Reading an antibody interface on a cupin domain, one mutation at a time

The target is a Cupin type-2 domain-containing protein, a member of a large family built on a small beta-barrel fold. The site is a chemical patchwork: acidic and basic side chains sit close together on neighbouring strands, with prolines, methionines and leucines between them. A binder must pair charges correctly, cover the greasy patches, and avoid placing a charge where it has no partner. The binder here is an antibody Fv, with a heavy chain (VH) and a light chain (VL). All structures and binding outcomes described below were computed by a prediction model; none was measured.

Target sequence: MLTPATVGSTSGFMGVAIVQPGDRIGEHYHPYSEEFVYVVCGELEVDLDGEPHPLRPEQGLMIPINMRHRFRNVGNVEARIVFHLGPLAPRPALGHVDTEGTDTVAAAPADRAQVRS

Starting design: VH: EVQLVESGGGLVQPKGSLKLSCATSGFTISEASLHWVRQAPGKDLEWVARIGRLLLNYATYYAASVKDRITISRDDSQSMLYLEMNSLRSEDTAMYYCVRHEVSAEGEISYFWGQGTTLTVSS VL: EIQMTQTTSSLSASLGDRVTISCRASQDIDDFLNWYQQQPDGAVKLLIYYASKLASGVPSRFSGSGSGTDYSLTITNLEQEDIATYFCQQAFYSTYTFGGGTKLEIK

A model of the two together, with the target as the first chain:
Amino acid sequence: MLTPATVGSTSGFMGVAIVQPGDRIGEHYHPYSEEFVYVVCGELEVDLDGEPHPLRPEQGLMIPINMRHRFRNVGNVEARIVFHLGPLAPRPALGHVDTEGTDTVAAAPADRAQVRS
Amino acid sequence: EVQLVESGGGLVQPKGSLKLSCATSGFTISEASLHWVRQAPGKDLEWVARIGRLLLNYATYYAASVKDRITISRDDSQSMLYLEMNSLRSEDTAMYYCVRHEVSAEGEISYFWGQGTTLTVSS
Amino acid sequence: EIQMTQTTSSLSASLGDRVTISCRASQDIDDFLNWYQQQPDGAVKLLIYYASKLASGVPSRFSGSGSGTDYSLTITNLEQEDIATYFCQQAFYSTYTFGGGTKLEIK
Repeated sequence: MLTPATVGSTSGFMGVAIVQPGDRIGEHYHPYSEEFVYVVCGELEVDLDGEPHPLRPEQGLMIPINMRHRFRNVGNVEARIVFHLGPLAPRPALGHVDTEGTDTVAAAPADRAQVRS
Repeated sequence: EVQLVESGGGLVQPKGSLKLSCATSGFTISEASLHWVRQAPGKDLEWVARIGRLLLNYATYYAASVKDRITISRDDSQSMLYLEMNSLRSEDTAMYYCVRHEVSAEGEISYFWGQGTTLTVSS
Repeated sequence: EIQMTQTTSSLSASLGDRVTISCRASQDIDDFLNWYQQQPDGAVKLLIYYASKLASGVPSRFSGSGSGTDYSLTITNLEQEDIATYFCQQAFYSTYTFGGGTKLEIK
């Protein structure tokens, strides 16, 4: 993660999310930040306001402030995305609002993608 | 009030072409994902195509059965959705519905359907 | 592509009955399942999304259940206005598919 805490960023943060086959980044929104996403590898469906859209390697996407979104790995290999969020929330705890409801097995330990900088 | 009004249906010869229209009102069209769904007489509903909103640069998605013969398009300045169909076949005979996706601030999903327009491909 | 199967093409029931309409997907669709009602005049509306969430303005006598590949729509206290054809639809992929429909008639 490239963040205020790690590199002194002031306008945003950047990271890498890794999603295993059949796993997801659960539905959420960012009340303060736009999110730019670029797919490095893997086959994803992104749900935007509850509608699925395919994302494939070398494709990018901007997700507006307050838009509900979910990333699902629908392929048979690891998916990896680079993401950037900006502007920063007043503090990190306010920057992410989970909205994943009664989806399948939300108790899966890998419900969140691994985040790496 | 949200309204979706399809038009442009009618009788067409096989291998002919036709362009269906859907006039929209009562919402900000640039924020809407829009679909065409069809139903042959006495048959199942069949999703045909979707065109994404401005955010997705109006990305298009097609059912495999119609790929390469059908083009979905939109004109947000005139609040119009279109379906252009070429090389028409008897199996394209159907009622064609214009459908709008909507989401509330609380995340509630809705799909609003027009009344449909009928396309008949004669033998 | 995901095939959606509604094995019962028509159902007859009496007013006040409880009816259950089944839908099966050819693969796990992870609760990405919608139910639609089509009136005899052709008008269509969304009843249920995400397998079990009730759409706005839909009476609470409608409910959805199921998971994985097997899903159901239940109508309790059946009313005359419930005479319709009911379709399931998967939203797991961007290329939507519908079931064959189940026509509900009052006996």

Numbering runs sequentially along each chain, so it may differ from standard antibody schemes. Binder residues are labelled VH or VL; all others belong to the target.

In the starting model, VH Arg53 forms a salt bridge with Asp49, VH Arg50 forms one with Glu51, and VL Asp30 pairs with Arg24. VH Leu55 covers Met62, Pro64 and Met67, while VH Leu56 rests against Leu48 and His53. VL Phe32 lies against Arg70 and Arg72, and VL Tyr96 against Pro52. Each design below is compared with the incumbent, the best design so far.

1. The first design carried two light-chain mutations, F32Q in CDR-L1 and S94R in CDR-L3. Its predicted binding was reduced, so the starting design remained the incumbent. VL Phe32 had lain against Arg70 and Arg72; VL Gln32 hydrogen-bonded to Asp47 and Arg70 but touched only Arg72 in the same way. VL Arg94 gained a salt bridge with Glu45, near the like-charged Arg56. One plausible reason for the loss is that glutamine lacks the aromatic ring that had faced the arginines.

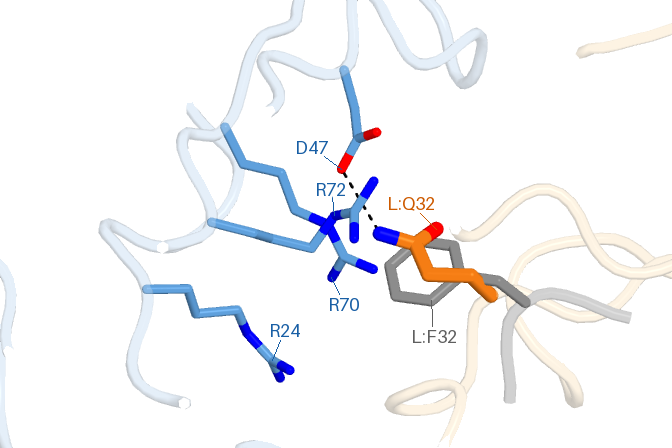
VL F32Q, with the old side chain in gray, the new one in orange and target residues Arg24, Asp47, Arg70 and Arg72 in blue. Each close-up shows one of several predicted models, with close polar atoms joined by dashes; some don't hold up in repeat predictions, and the text doesn't count them.

2. Next came two mutations in CDR-H3, VH H101R and VH I109Y. This was a poorer predicted binder, and the incumbent stood. VH Arg101 kept the hydrogen bond to the backbone of Asp49 and its contact with Glu51, but rested on Gly50 instead of Asp49. VH Tyr109 still touched Gly50, as the isoleucine had. Elsewhere, VH Tyr111 lost its hydrogen bond to Glu51. These modest shifts do not clearly explain the result.

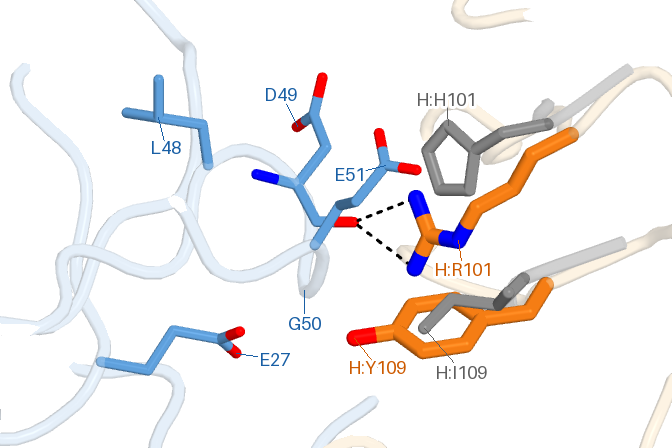
VH H101R and I109Y beside target residues Glu27, Leu48, Asp49, Gly50 and Glu51.

3. The third design combined VH L56I in CDR-H2 with VH V103M in CDR-H3. Predicted binding improved, and this design became the incumbent. VH Ile56 kept its contact with His53 but gave up Leu48. VH Met103 stayed against Asp49 and also reached Arg68, where the backbone of VH Ala105 now hydrogen-bonded too. Methionine's longer side chain may have helped by covering more surface, though the two mutations were not separated.

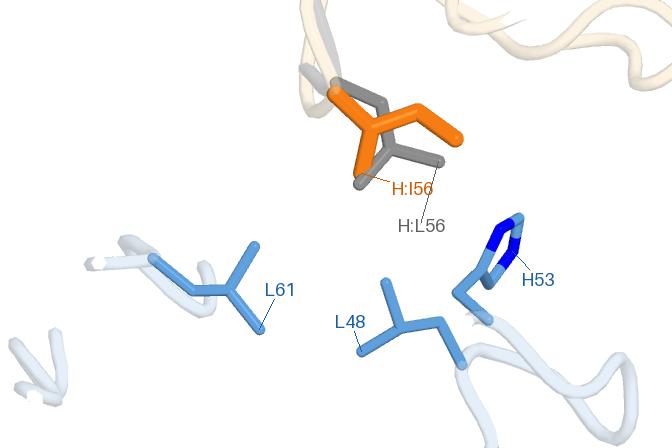
VH L56I beside target residues Leu48, His53 and Leu61.

4. Three mutations followed: VH R53Q in CDR-H2, VL F32V in CDR-L1 and VL Y96W in CDR-L3. The combination was predicted to be strongly harmful and was dropped. VH Arg53 had held a salt bridge with Asp49; VH Gln53 only grazed Met67. VL Val32 kept a marginal contact with Arg70, and VL Trp96 left Pro52 for a slight touch on Glu51. Losing the charge pair with Asp49 probably contributed, but the design cannot apportion blame.

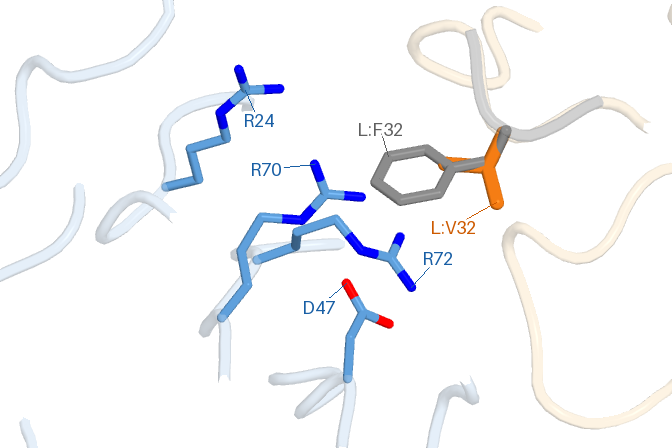
VL F32V beside target residues Arg24, Asp47, Arg70 and Arg72.

5. This design paired VH H101R, in CDR-H3, with VL Y96K, in CDR-L3. It was predicted to bind far more weakly, leaving the incumbent in place. VH Arg101 hydrogen-bonded to the backbones of Asp49 and Gly50, and VL Lys96 formed a new salt bridge with Glu51. In exchange, VL Tyr96's contact with Pro52 disappeared, as did those of VH Leu55 with Met62 and VH Met103 with Arg68. Apparently the new charge pairing did not make up for the lost nonpolar contact.

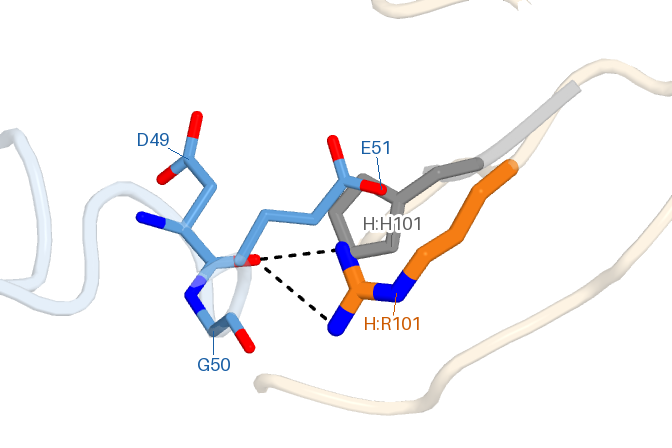
VH H101R near target residues Asp49, Gly50 and Glu51, with the old binder laid onto the new pose.

6. Three heavy-chain mutations were made together: S33H in CDR-H1, R50A in CDR-H2 and M103Q in CDR-H3. Predicted binding was reduced by a large margin, and the incumbent was retained. In it, VH Ser33 hydrogen-bonded to Glu51, VH Arg50 to the backbone of Pro52, and VH Met103 lay against Asp49 and Arg68. The model could not place the variant reliably, so no new contacts can be read. The R50A change removes a positive charge beside acidic Glu51, which may be part of the problem.

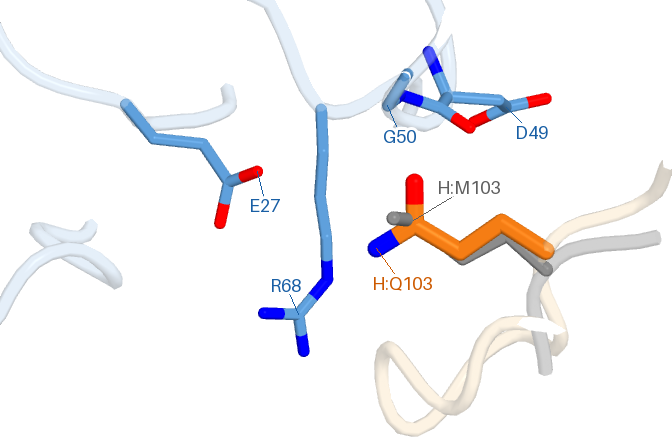
VH M103Q near target residues Glu27, Asp49, Gly50 and Arg68, with the variant laid onto the earlier design's pose.

7. Here VH I56K, in CDR-H2, was joined by VL F32L, in CDR-L1. The pair was predicted to be severely harmful, and neither mutation was kept. VH Ile56 had rested against His53, and VL Phe32 against Arg24, Arg70 and Arg72. Again the variant had no trustworthy placement on the target, so its contacts are unknown. A likely factor is that lysine puts a charge where a nonpolar side chain had been, while leucine removes an aromatic ring.

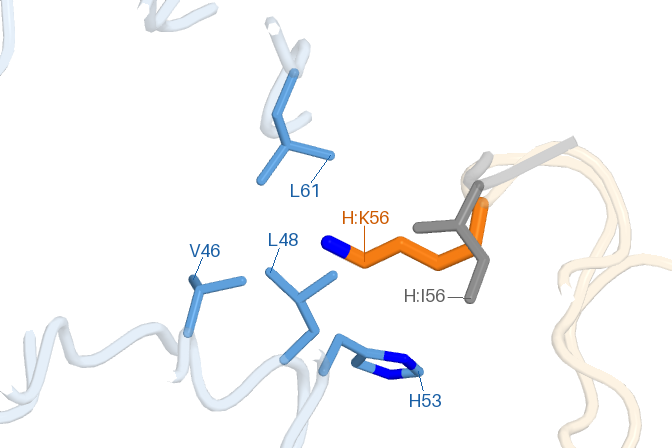
VH I56K near target residues Val46, Leu48, His53 and Leu61, with the variant laid onto the earlier design's pose.

8. The next design joined VH A105P in CDR-H3 to VL Y93L in CDR-L3. It was a better predicted binder and took over as the incumbent. The contacts hardly moved: the backbone of VH residue 105 still hydrogen-bonded to Arg68, and VL Leu93 still lay against Glu45 and Val74, as the tyrosine had. The contacts therefore do not explain the gain, nor show which mutation brought it.

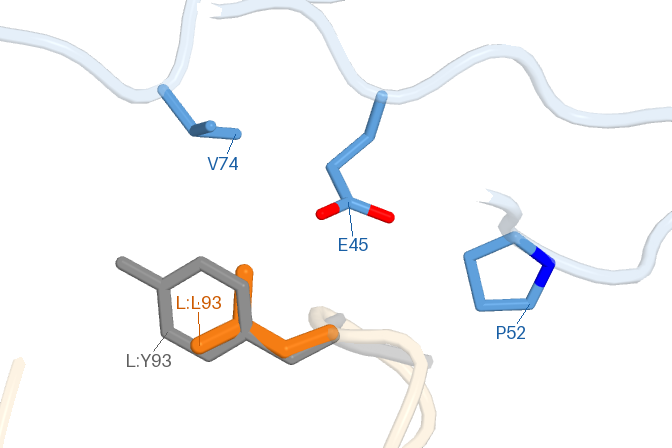
VL Y93L beside target residues Glu45, Pro52 and Val74.

9. Two heavy-chain mutations came next, G52S in CDR-H2 and H101Y in CDR-H3. Predicted binding was essentially unchanged, so the incumbent was not replaced. VH Ser52 made only a faint contact with His53, where glycine had made none that lasted. VH Tyr101 kept the hydrogen bond to the backbone of Asp49 and the contact with Glu51, but lost its hydrogen bond to Glu51. VH Ile56 also reached Leu48 and Met67, which may have offset that loss.

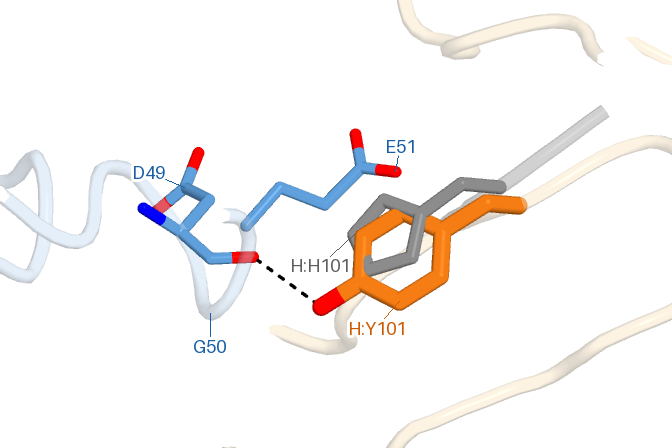
VH H101Y beside target residues Asp49, Gly50 and Glu51.

10. This design carried VH R53S in CDR-H2 and VL Y96D in CDR-L3. It was predicted to bind much more weakly, and the incumbent remained. Neither new side chain held a steady contact with the target: VH Ser53 lost the salt bridge with Asp49, and VL Asp96 lost the contact with Pro52. VL Ser94 gained contacts with Glu45 and Pro52, evidently too little to compensate. Serine carries no charge to pair with Asp49, a probable part of the loss.

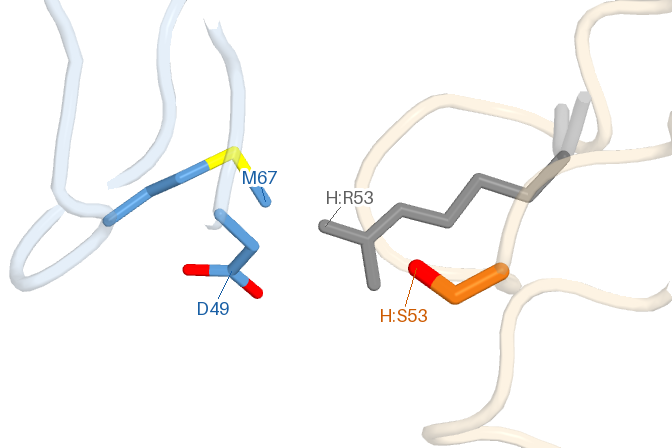
VH R53S beside target residues Asp49 and Met67.

11. Two light-chain mutations were tried together, F32Y in CDR-L1 and T95G in CDR-L3. Predicted binding was unchanged, and the incumbent stayed. VL Tyr32 hydrogen-bonded to Asp47, Arg70 and Arg72 while resting against Asp47 and Arg72. Residue 95 had no steady contact either way. Tyrosine keeps the aromatic ring and adds a polar hydroxyl, but the salt bridge between VH Arg50 and Glu51 was lost, which may have balanced the gain.

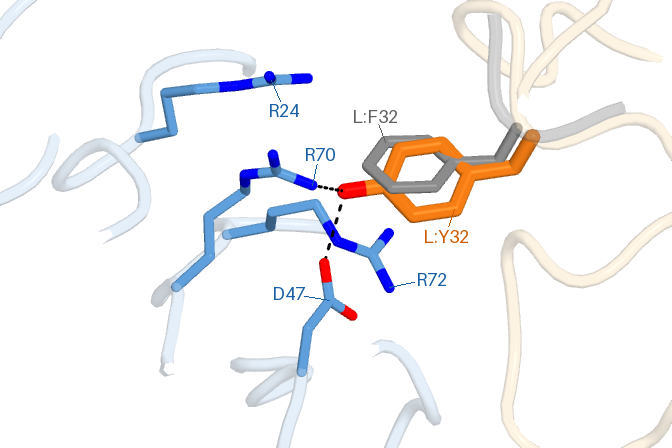
VL F32Y beside target residues Arg24, Asp47, Arg70 and Arg72.

12. VL F32Y returned, now with VH L55H in CDR-H2 and VL A91T in CDR-L3. This design was predicted to bind more tightly and became the incumbent. VH Leu55 had covered Met62, Pro64 and Met67; VH His55 kept Pro64 and Met67, added Leu48, and hydrogen-bonded to the backbone of Met62. VL Tyr32 made the same polar contacts as before, and VL Thr91 only grazed Pro52. Histidine's ability to combine hydrogen bonding with close contact may have helped, but the three mutations were not tested apart.

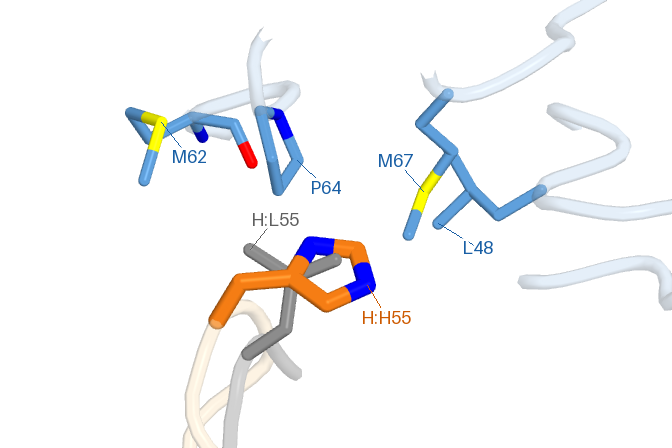
VH L55H beside target residues Leu48, Met62, Pro64 and Met67.

13. Two light-chain mutations followed, Y50F in CDR-L2 and L93F in CDR-L3. Together they were predicted to be harmless, but with no gain the incumbent was kept. VL Phe50 made the same slight contacts with Gly50 and Arg70 as the tyrosine. VL Phe93 stayed against Glu45 and regained Val74. Both replacements remained nonpolar or aromatic, which fits the small effect.

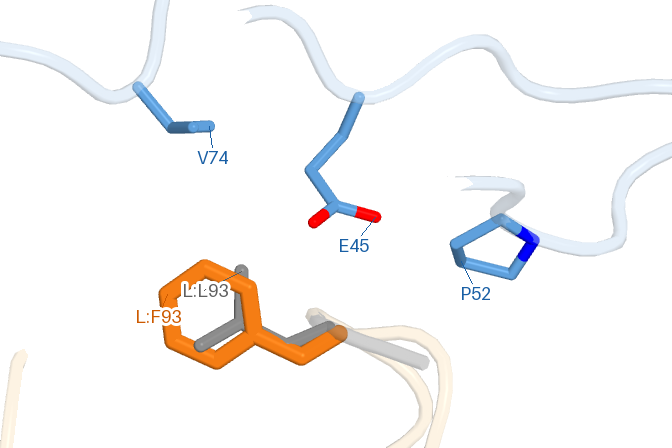
VL L93F beside target residues Glu45, Pro52 and Val74.

14. Three mutations were combined: VH R53V in CDR-H2, VL Y50Q in CDR-L2 and VL S94G in CDR-L3. The result was a poorer predicted binder, and the incumbent held. VH Val53 lost the salt bridge with Asp49 and found no steady contact, as did VL Gln50. VL Gly94 weakened the contact that serine had made with Pro54. The missing positive charge opposite Asp49 is a reasonable suspect, though not an isolated one.

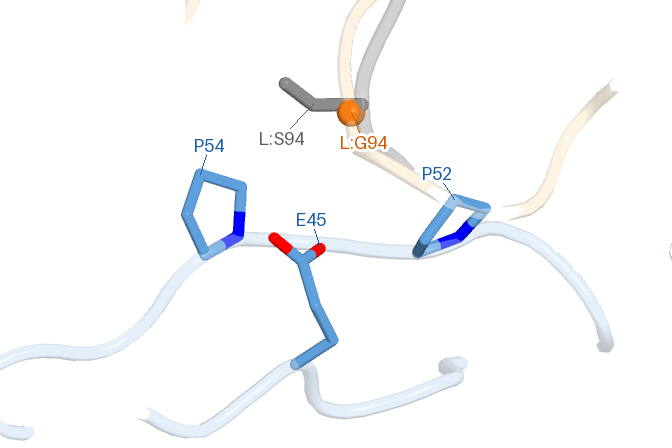
VL S94G beside target residues Glu45, Pro52 and Pro54.

15. VH H101Y was tried again, this time with VL Y50H in CDR-L2 and VL S94E in CDR-L3. Predicted binding did not change appreciably, so the incumbent was left as it was. VH Tyr101 again kept the hydrogen bond to the backbone of Asp49 and lost the one to Glu51. VL Glu94 still touched Pro54, despite lying near the like-charged Glu45. VH His55 lost its hydrogen bond to the backbone of Met62, while VH Tyr61 gained contact with His53, a possible trade-off.

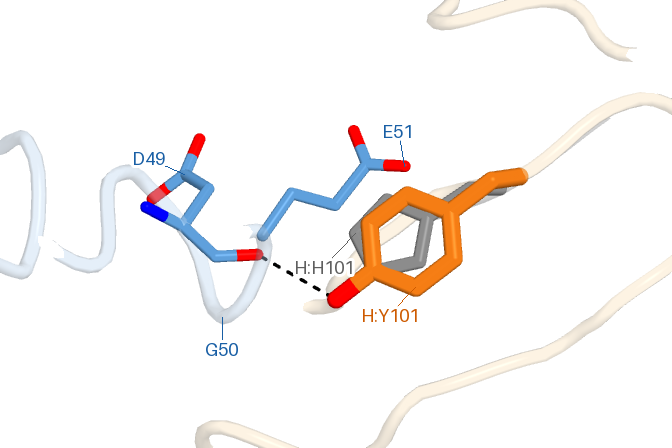
VH H101Y beside target residues Asp49, Gly50 and Glu51.

16. The last design carried VL Y32H in CDR-L1 and VL F92V in CDR-L3. It was predicted to bind about as well as the incumbent, which was therefore retained. VL His32 kept the hydrogen bond to Asp47 and the contact with Arg72, but lost its hydrogen bonds to both arginines. The backbone of VL Val92 still hydrogen-bonded to Arg72, although the side-chain contact was gone. Histidine is also aromatic and polar, which may be why the swap was tolerated.

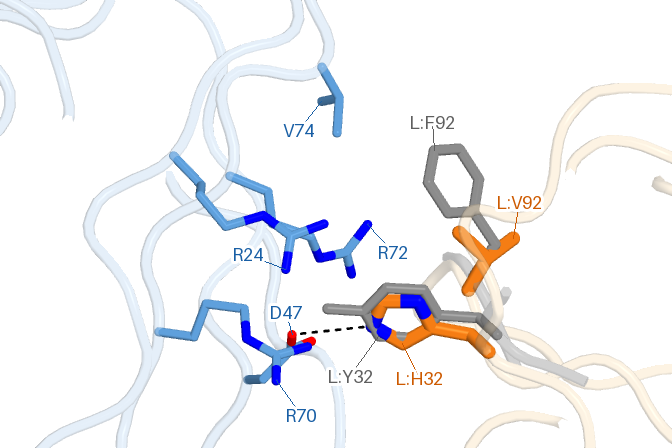
VL Y32H and F92V beside target residues Arg24, Asp47, Arg70, Arg72 and Val74.

The overall best is thus the design from paragraph 12, predicted to bind far better than the starting design. It carries VH L55H, L56I, V103M and A105P, with VL F32Y, A91T and Y93L.

Final design: VH: EVQLVESGGGLVQPKGSLKLSCATSGFTISEASLHWVRQAPGKDLEWVARIGRLHINYATYYAASVKDRITISRDDSQSMLYLEMNSLRSEDTAMYYCVRHEMSPEGEISYFWGQGTTLTVSS VL: EIQMTQTTSSLSASLGDRVTISCRASQDIDDYLNWYQQQPDGAVKLLIYYASKLASGVPSRFSGSGSGTDYSLTITNLEQEDIATYFCQQTFLSTYTFGGGTKLEIK

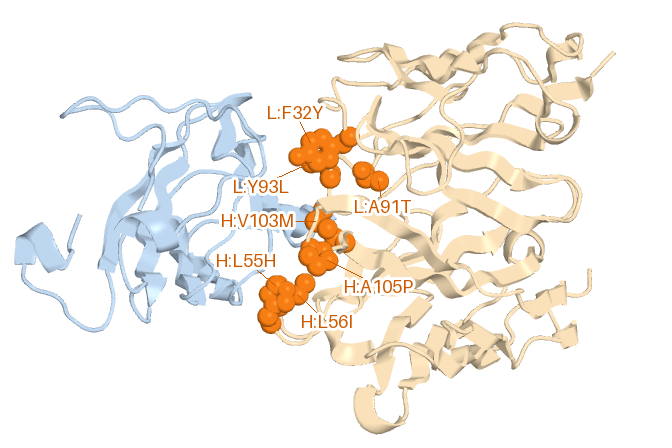
The whole final complex, with the target in pale blue, the binder in pale orange and the side chains that differ from the start as orange spheres.

What this target wants from a binder, as far as the predictions show, begins with a positive charge facing Asp49. VH Arg53 supplies it, and all three designs that replaced it, with glutamine, serine or valine, were predicted to be worse, though always alongside other mutations. At VL position 32, near Asp47 and the arginines, the predictions favor a ring, preferably one with polar character: tyrosine and histidine were tolerated or better, while glutamine, valine and leucine appeared only in weaker designs. VL Tyr96 against Pro52 also seems worth keeping, since tryptophan, lysine and aspartate all came with large losses.

Around Leu48, His53 and Met62 to Met67, the favored side chains are isoleucine at VH 56 and histidine at VH 55; lysine at VH 56 is best avoided. Methionine at VH 103 suits the surface between Asp49 and Arg68. At VH 101, histidine and tyrosine look interchangeable, while arginine featured only in poorer designs. VL 93 accepts leucine or phenylalanine. Most mutations were tested in company, so these preferences are guides for the next design, not settled rules.